User: How does this antibody Fv sit on its target, the H15 domain of Caenorhabditis elegans histone H1.3?

Target: AHPPYINMVTAAINGLKERKGSSKIAILKYITKNYNVGDQIIKINARLRDTLNKGVVSKALVQSVGTGASGRFRVTE

Starting design: VH: QVQLQQSGPRLVRPSQTLSLTCAISGDSITAKYVSWSWIRQSPSRGLEWLGRTHYSGTWKNYYAVSVKSRITVNPDTSRNQFTLQLNSVTPEDTALYYCARLVIYIDRIGLLDYWGQGTLVTVSS VL: QSALTQPASVSGSPGQSITISCTGTSSDVISSYDVSWYQQHPDKAPKVLLYDDSTRPSGVSSRFSGSKSGNTASLTISGLQAEDQADYHCSSLLSPDRYVFGGGTKLTVL

The two are predicted to dock like this:
């Protein structure tokens, strides 16, 4: 079992502590290492990307914009 | 170095079965975290993924809805190759066919990193 | 109809930057899946330019960059060169049995 994906994403971002935010790959690696999410990586990745999209839309997360910084996520302050 | 070498007939009559082979060198067909795909390209539909076979202790096949009733992708571990069988072809199946390796590893999910040379198959009476 | 929409063509002059878009249709949420980009010269198989939205494999020029915002992924080619004239395809693995490509974009270098 595992917590809701938004909670795991938040924990990953806070645990990785990357100044410019965390990439989806870094968050995915953190989640698969630290939580029991199963072994169906295509499904896990799809749920993670859906969670990230919804988090940005809801403003629980902030996604970086622009070349080189795109695809990095931070928790909204 | 991974290489994918395609073979098979280039002319197929309507209602018959299109059959192509993709031979793999530099990797094993049972390699972990990859799957073996067929893709076709035509002017009217562009690139179209058809299906894949994947080994993870057992063989699993996944097929695009548009061809699911007619397609089979068969692995052959002894020859390190996989085949496409597409039944009941019509002229709409005329296309340039590719095999490709699909990566499903955590940091590059969905990458088609190695492609065969392509085989133009014409379906015509 | 493709789940990913690309412009049919774009053009630019040598040295310029151009951007090619890849937008999910209402039936697909591109922001939920990784986007890959492929370059295809005439009579050749596609070749990987980018995966996971913006990651370049070894050997791909840093002139190629990727970004994603909402339901649109973008490929940017800076310092446009004559050899960049090719077709460009975006793609995404949406589920175990659904891999989709955009319609492709023909880049003409003037």
């Amino acid at each position: 079992a595992h917590p809701p994906y938004i909670n795991m994403v938040t924990a990953a971002i806070n645990g990785l502590k990357e100044r410019k935010g965390s990439s989806k790959i870094a968050i995915l690696k953190y989640i698969t290492k630290n939580y029991n999410v199963g072994d169906q990586i295509i499904k896990i990745n799809a749920r993670l990307r859906d969670t990230l999209n919804k988090g940005v839309v809801s403003k629980a997360l902030v996604q970086s914009v622009g070349t080189g910084a795109s695809g990095r996520f931070r928790v909204t302050e | 170095q991974v290489q994918l070498q395609q073979s098979g007939p280039r002319l197929v009559r309507p209602s018959q079965t299109l059959s192509l082979t993709c031979a793999i060198s530099g990797d094993s067909i049972t390699a972990k975290y990859v799957s073996w795909s067929w893709i076709r390209q035509s002017p009217s539909r562009g690139l179209e993924w058809l299906g894949r076979t994947h080994y993870s202790g057992t063989w699993k096949n996944y097929y695009a809805v548009s061809v699911k009733s007619r397609i089979t992708v068969n692995p052959d571990t002894s020859r390190n190759q996989f085949t496409l069988q597409l039944n009941s072809v019509t002229p709409e199946d005329t296309a340039l066919y590719y095999c490709a390796r699909l990566v499903i590893y955590i940091d590059r999910i969905g990458l088609l990193d190695y492609w065969g040379q392509g085989t133009l198959v014409t379906v015509s009476s | 109809q493709s789940a990913l929409t690309q412009p049919a063509s774009v053009s630019g002059s040598p040295g310029q930057s151009i951007t090619i878009s890849c937008t999910g249709t209402s039936s697909d949420v591109i922001s939920s899946y990784d986007v890959s980009w492929y370059q295809q010269h005439p009579d050749k198989a596609p070749k990987v330019l980018l995966y996971d939205d913006s990651t370049r494999p070894s050997g791909v020029s840093s002139r190629f960059s990727g970004s994603k915002s909402g339901n649109t992924a973008s490929l940017t080619i800076s310092g446009l060169q004559a050899e960049d004239q090719a077709d460009y395809h975006c793609s995404s693995l949406l589920s175990p049995d659904r891999y989709v490509f955009g319609g492709g974009t023909k880049l003409t270098v003037l």

Reply: It lies against a largely helical surface. Heavy-chain CDR-H3 rests on target I25, L28, K29, I41, I42 and N45, while light-chain L93 and P96 also meet target I42. Light-chain D34, D52 and D53 form salt bridges with target R49. Numbering runs sequentially along each chain, not by an antibody scheme.

Every structure and effect described here is computed rather than measured. Each step builds on the reference, the best design so far, and its substitutions are kept only if they improve on it.

User: What is the predicted verdict on light-chain L93Y: tighter, looser or the same binding?

Reply: Looser. The CDR-L3 leucine lies against target I42, and with tyrosine the complex has no reliable arrangement. The larger, more polar ring may suit that hydrophobic contact poorly.

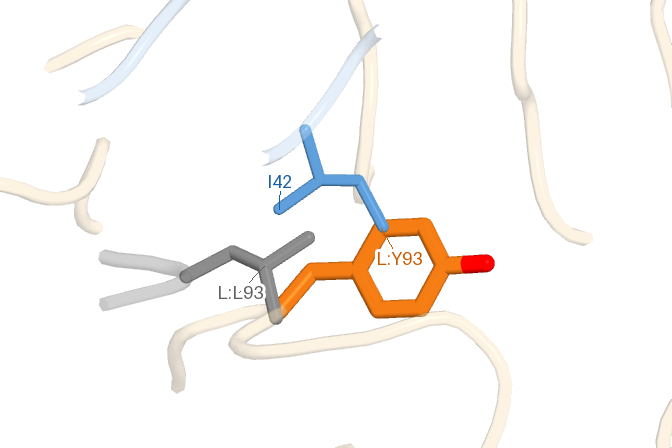
Light-chain L93Y beside target I42, with the old side chain gray, the new one orange and target residues blue. These views use one predicted model apiece and draw its polar contacts as dashes; the discussion ignores those that don't recur across predictions.

User: Does light-chain Y33D make the modelled binder stickier?

Reply: No, less sticky. This CDR-L1 tyrosine touches target A46 and has a backbone hydrogen bond with target R49. Aspartate leaves the binder's placement uncertain, perhaps because a short, charged group fits badly here.

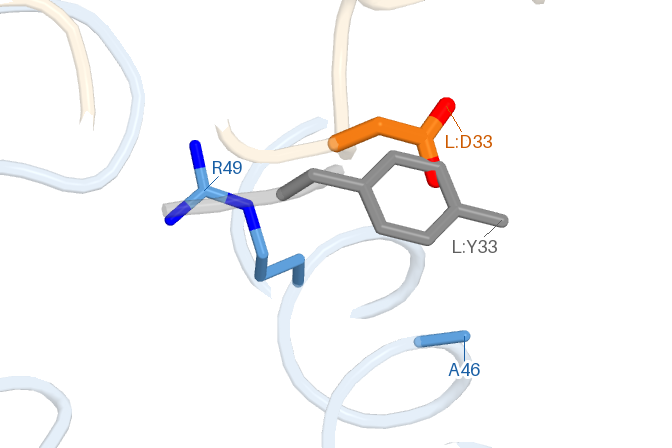
Light-chain Y33D with target A46 and R49.

User: Is light-chain Y33Q a predicted improvement over the reference?

Reply: No, it's on par. Glutamine keeps the backbone hydrogen bond with target R49 but gives up target A46, and light-chain P96 loses target I42. The ring seems dispensable in this pose.

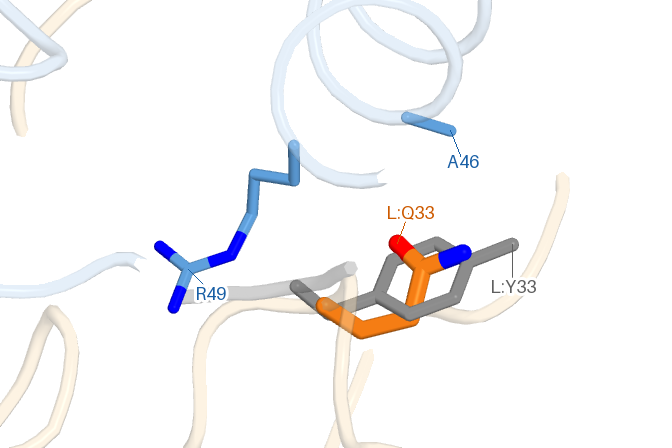
Light-chain Y33Q with target A46 and R49.

User: Is binding with light-chain L93E expected to be tighter, looser or the same?

Reply: Looser. Glutamate puts a charge where leucine meets target I42, and no dependable pose emerges. Together with the tyrosine result, this suggests a preference for an aliphatic side chain.

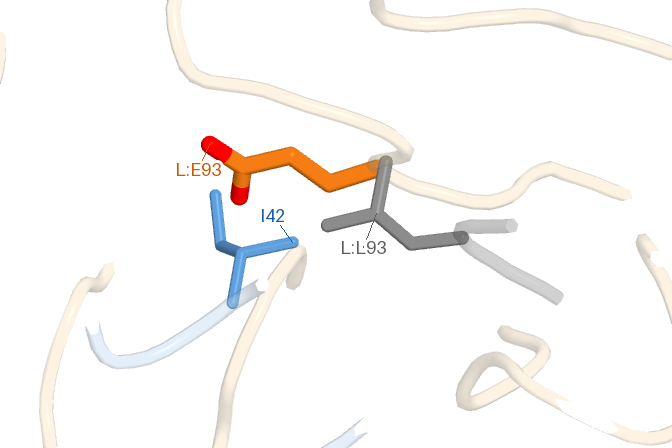
Light-chain L93E with target I42.

User: Is light-chain D34G predicted to make the binder stickier?

Reply: No, less sticky. The aspartate forms salt bridges with target K24 and R49 and a hydrogen bond with target N45. Glycine has no side chain to do that work, which probably explains why the docking becomes uncertain.

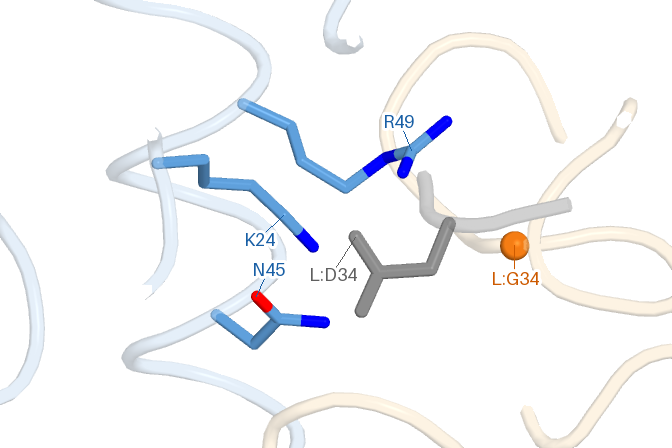
Light-chain D34G with target K24, N45 and R49.

User: Do heavy-chain L102G and I109L together improve computed binding?

Reply: No, they're on par with the reference. Position 102 has no lasting target contact either way, while 109 moves from target N45 to I41 and I42. Heavy-chain Y105 gains target K29, light-chain Y33 replaces heavy-chain I104 against target I42, and light-chain S32 trades target R49 for A46. The exchanges may cancel out.

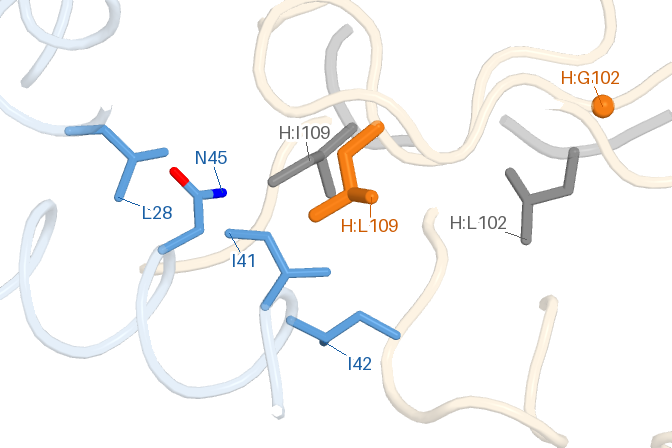
Heavy-chain I109L and L102G with target L28, I41, I42 and N45.

User: What is the prediction for light-chain S32W: tighter, looser or the same?

Reply: Looser. The small serine sits against target R49, and tryptophan yields no trustworthy pose. Its bulky ring may crowd the area around that arginine.

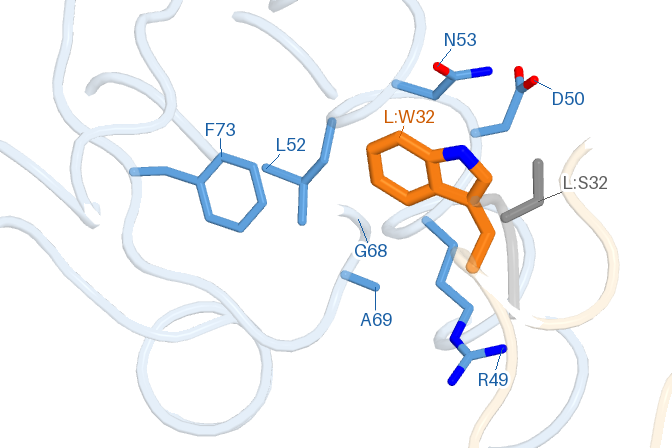
Light-chain S32W with target residues including R49, D50 and N53.

User: Does light-chain P96L make the binder stickier?

Reply: Yes, it is predicted to be stickier, and becomes the reference. Proline touches target I42; leucine keeps that contact and also reaches target K43 as the pose shifts. Its longer hydrophobic side chain, or a freer CDR-L3 backbone, could account for the gain.

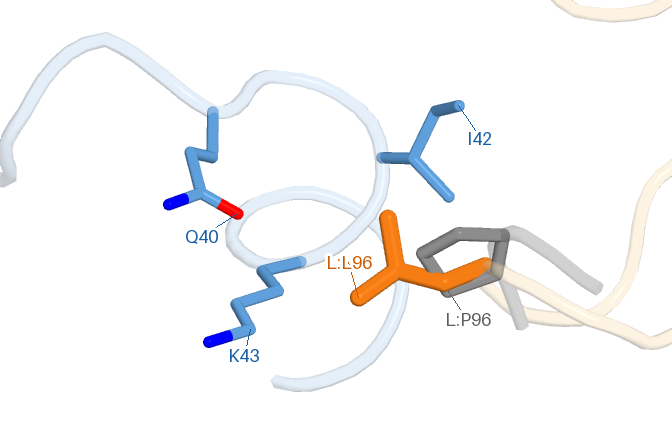
Light-chain P96L with target Q40, I42 and K43.

User: Is light-chain Y33F an improvement over this reference?

Reply: No, it's a large predicted step backward. Tyrosine now only grazes target R49, yet removing its hydroxyl leaves no reliable pose. The contacts don't explain so large a loss, though a preference for an uncharged polar group would fit phenylalanine, aspartate and glutamine alike.

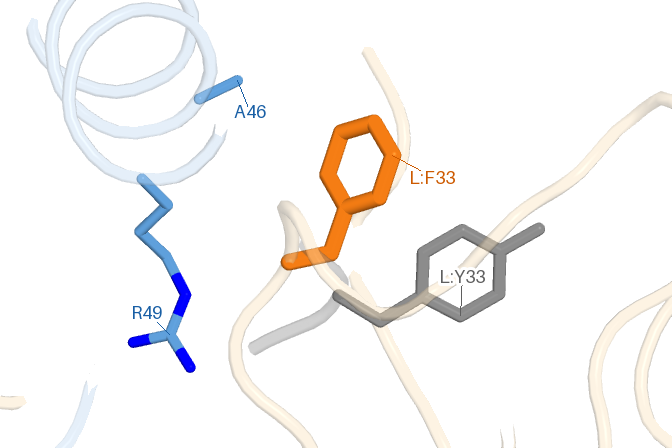
Light-chain Y33F with target A46 and R49, the old binder overlaid on the new pose.

User: With light-chain S31R and L96D together, is modelled binding tighter, looser or the same?

Reply: The same. Serine 31 only brushes target Q63, whereas arginine lies against target N53 with a backbone hydrogen bond. Aspartate 96 swaps packing against target I42 and K43 for a salt bridge to K43. The pose shifts, and light-chain L94 loses its backbone hydrogen bond with target R49. Neither substitution's effect can be separated out.

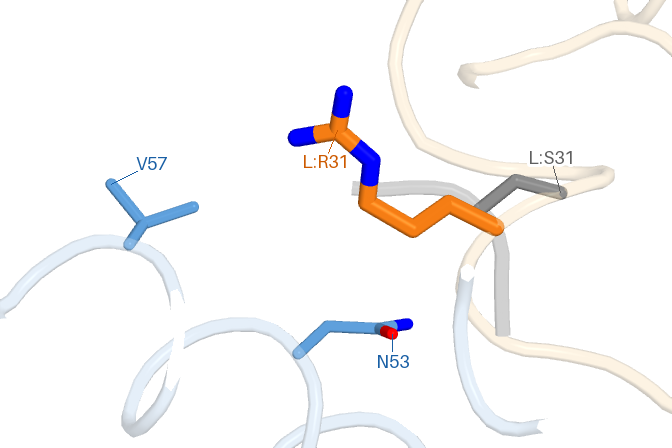
Light-chain S31R with target N53 and V57, the old binder overlaid on the new pose.

User: Is light-chain S32A expected to make the binder stickier?

Reply: Yes, stickier, so it joins P96L in the reference. Alanine gives up serine's contact with target R49 and makes no steady one itself. The benefit may be indirect: light-chain Y33 gains target F73, and light-chain S92 hydrogen-bonds to target R49 as light-chain L94 loses its backbone bond there.

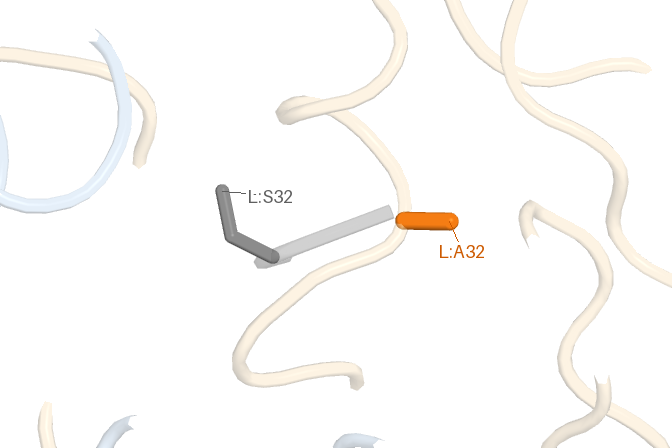
Light-chain S32A, the old binder overlaid on the new pose, with no target residue near enough to draw.

User: Do light-chain D53T and L94Y together improve predicted binding?

Reply: No, they're a step backward. Neither residue at 53 steadily touches the target in this pose. Leucine 94 skims target A46 and R49, while tyrosine makes a backbone hydrogen bond with R49. Other contacts appear too, including heavy-chain I109 with target I42, so the contacts leave the decline unexplained.

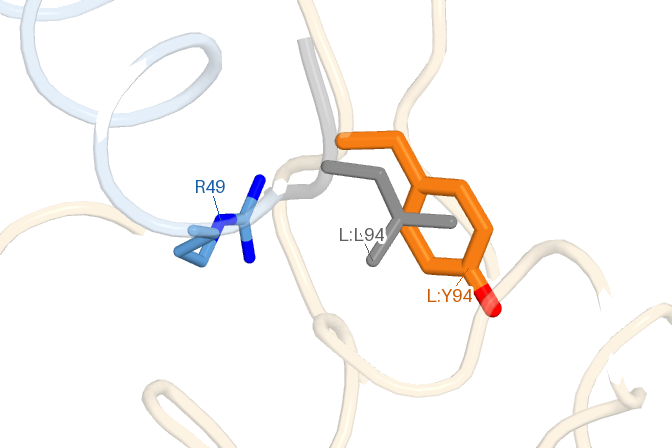
Light-chain L94Y with target R49.

User: What is the computed verdict on light-chain S54F: tighter, looser or the same?

Reply: The same. Neither serine nor phenylalanine holds a target contact at this CDR-L2 position, so the added ring seems to have little to act on.

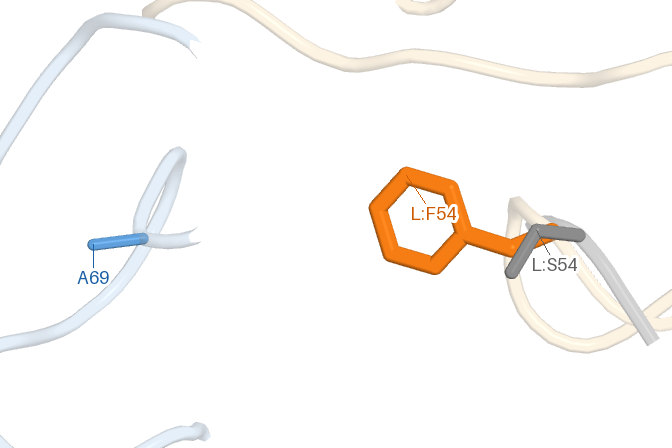
Light-chain S54F with target A69.

User: Do heavy-chain I109W and light-chain I30N make the binder stickier?

Reply: No, it is predicted to be far less sticky. Tryptophan extends the contact at 109 from target N45 to A46 and R49 as well, while asparagine 30 loses isoleucine's packing against R49. The binder adopts a different pose. Added bulk, lost packing or both could be responsible.

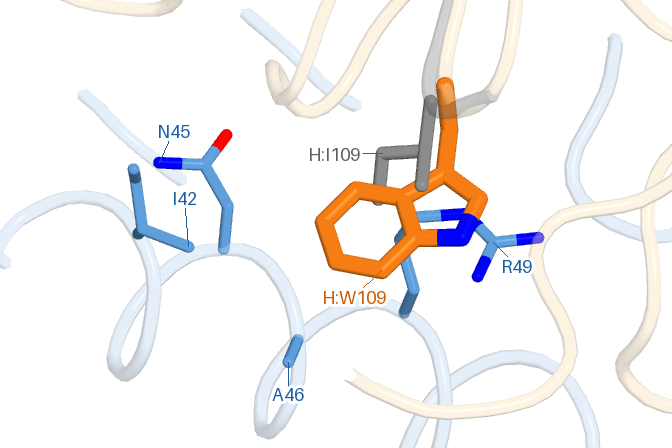
Heavy-chain I109W with target I42, N45, A46 and R49, the old binder overlaid on the new pose.

User: Is light-chain I30K a predicted improvement?

Reply: No, it's on par. Lysine exchanges packing against target R49 for a backbone hydrogen bond with target N53. Light-chain S27, S31 and Y33 pick up target N53, Q63 and K24 respectively, which may compensate.

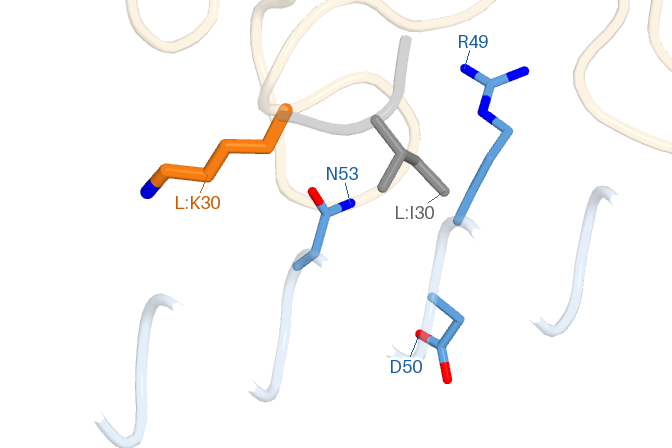
Light-chain I30K with target R49, D50 and N53.

User: With heavy-chain H54N and I106L, is expected binding tighter, looser or the same?

Reply: Looser. Position 54, in CDR-H2, has no steady target contact before or after. Isoleucine 106 nestles against target L28, K29 and I41, and leucine loses K29. Despite new contacts elsewhere, the altered branching may fit less well, although H54N could also contribute.

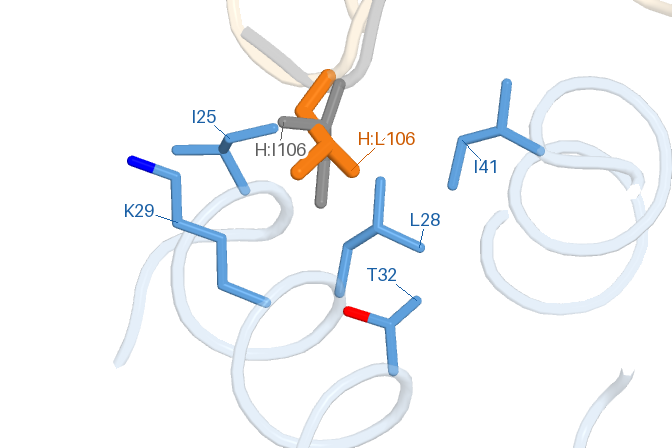
Heavy-chain I106L with target I25, L28, K29, T32 and I41.

User: Does heavy-chain V34I make the modelled binder stickier?

Reply: No, about equally sticky. Neither side chain engages the target steadily from this CDR-H1 position. The light chain gains contacts with target L52, N53 and A69, without evident benefit.

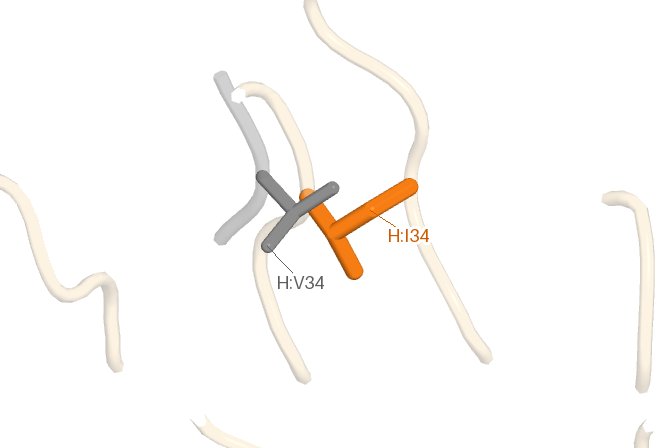
Heavy-chain V34I, with no target residue near enough to draw.

User: Are light-chain S31R and A32L together an improvement over the reference?

Reply: Yes, a predicted improvement, and both are kept. Serine 31 only grazes target R49, but arginine forms a salt bridge with target D50 and a backbone hydrogen bond with target N53. Leucine 32 reaches target A46 and D50, where alanine has no steady contact.

As the pose shifts, heavy-chain I106 gains target T32 and heavy-chain D107 gains target I25. Light-chain Y33 moves from target F73 to I42, which heavy-chain I104 leaves, and light-chain S92 loses its bond to target R49. Charge pairing and added packing plausibly help, but neither substitution earns the credit alone.

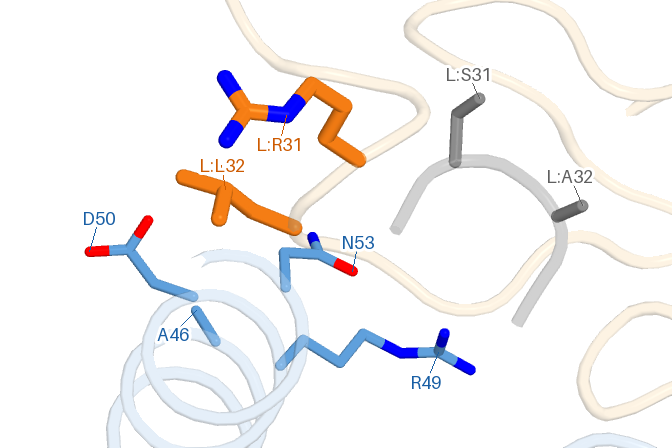
Light-chain S31R and A32L with target A46, R49, D50 and N53.

User: Which design is best overall?

Reply: The one carrying light-chain S31R, S32L and P96L relative to the start, with the heavy chain unchanged. Its predicted binding is far better than the starting design's, and confidence in the modelled interface is moderate.

Final design: VH: QVQLQQSGPRLVRPSQTLSLTCAISGDSITAKYVSWSWIRQSPSRGLEWLGRTHYSGTWKNYYAVSVKSRITVNPDTSRNQFTLQLNSVTPEDTALYYCARLVIYIDRIGLLDYWGQGTLVTVSS VL: QSALTQPASVSGSPGQSITISCTGTSSDVIRLYDVSWYQQHPDKAPKVLLYDDSTRPSGVSSRFSGSKSGNTASLTISGLQAEDQADYHCSSLLSLDRYVFGGGTKLTVL

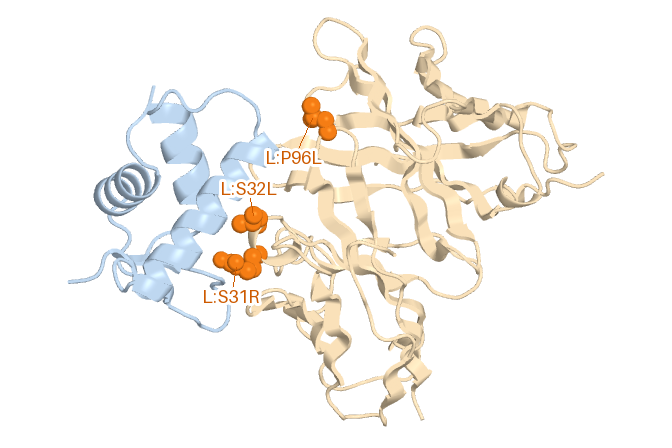
The whole final complex, with the target pale blue, the binder pale orange and side chains that differ from the start as orange spheres.

User: What does this target want from a binder?

Reply: The predictions favor acidic side chains facing target K24 and R49, supplied by light-chain D34 and D52, with D53 also pairing with R49. Beside them, they favor aliphatic packing: light-chain L93 on target I42, heavy-chain I106 on target L28, K29, T32 and I41, and heavy-chain I109 on target I41 and N45.

In the light chain, they also favor R31 and L32 together near target A46, D50 and N53, and an uncharged polar side chain at 33. Leucine is preferred to proline at 96, though its direct contacts do not persist in the final pose.

They argue against removing the light-chain D34 side chain, and against tyrosine or glutamate at light-chain 93, tryptophan at 32, and aspartate or phenylalanine at 33. Heavy-chain I109W and I106L also call for caution, though each appears only alongside another substitution.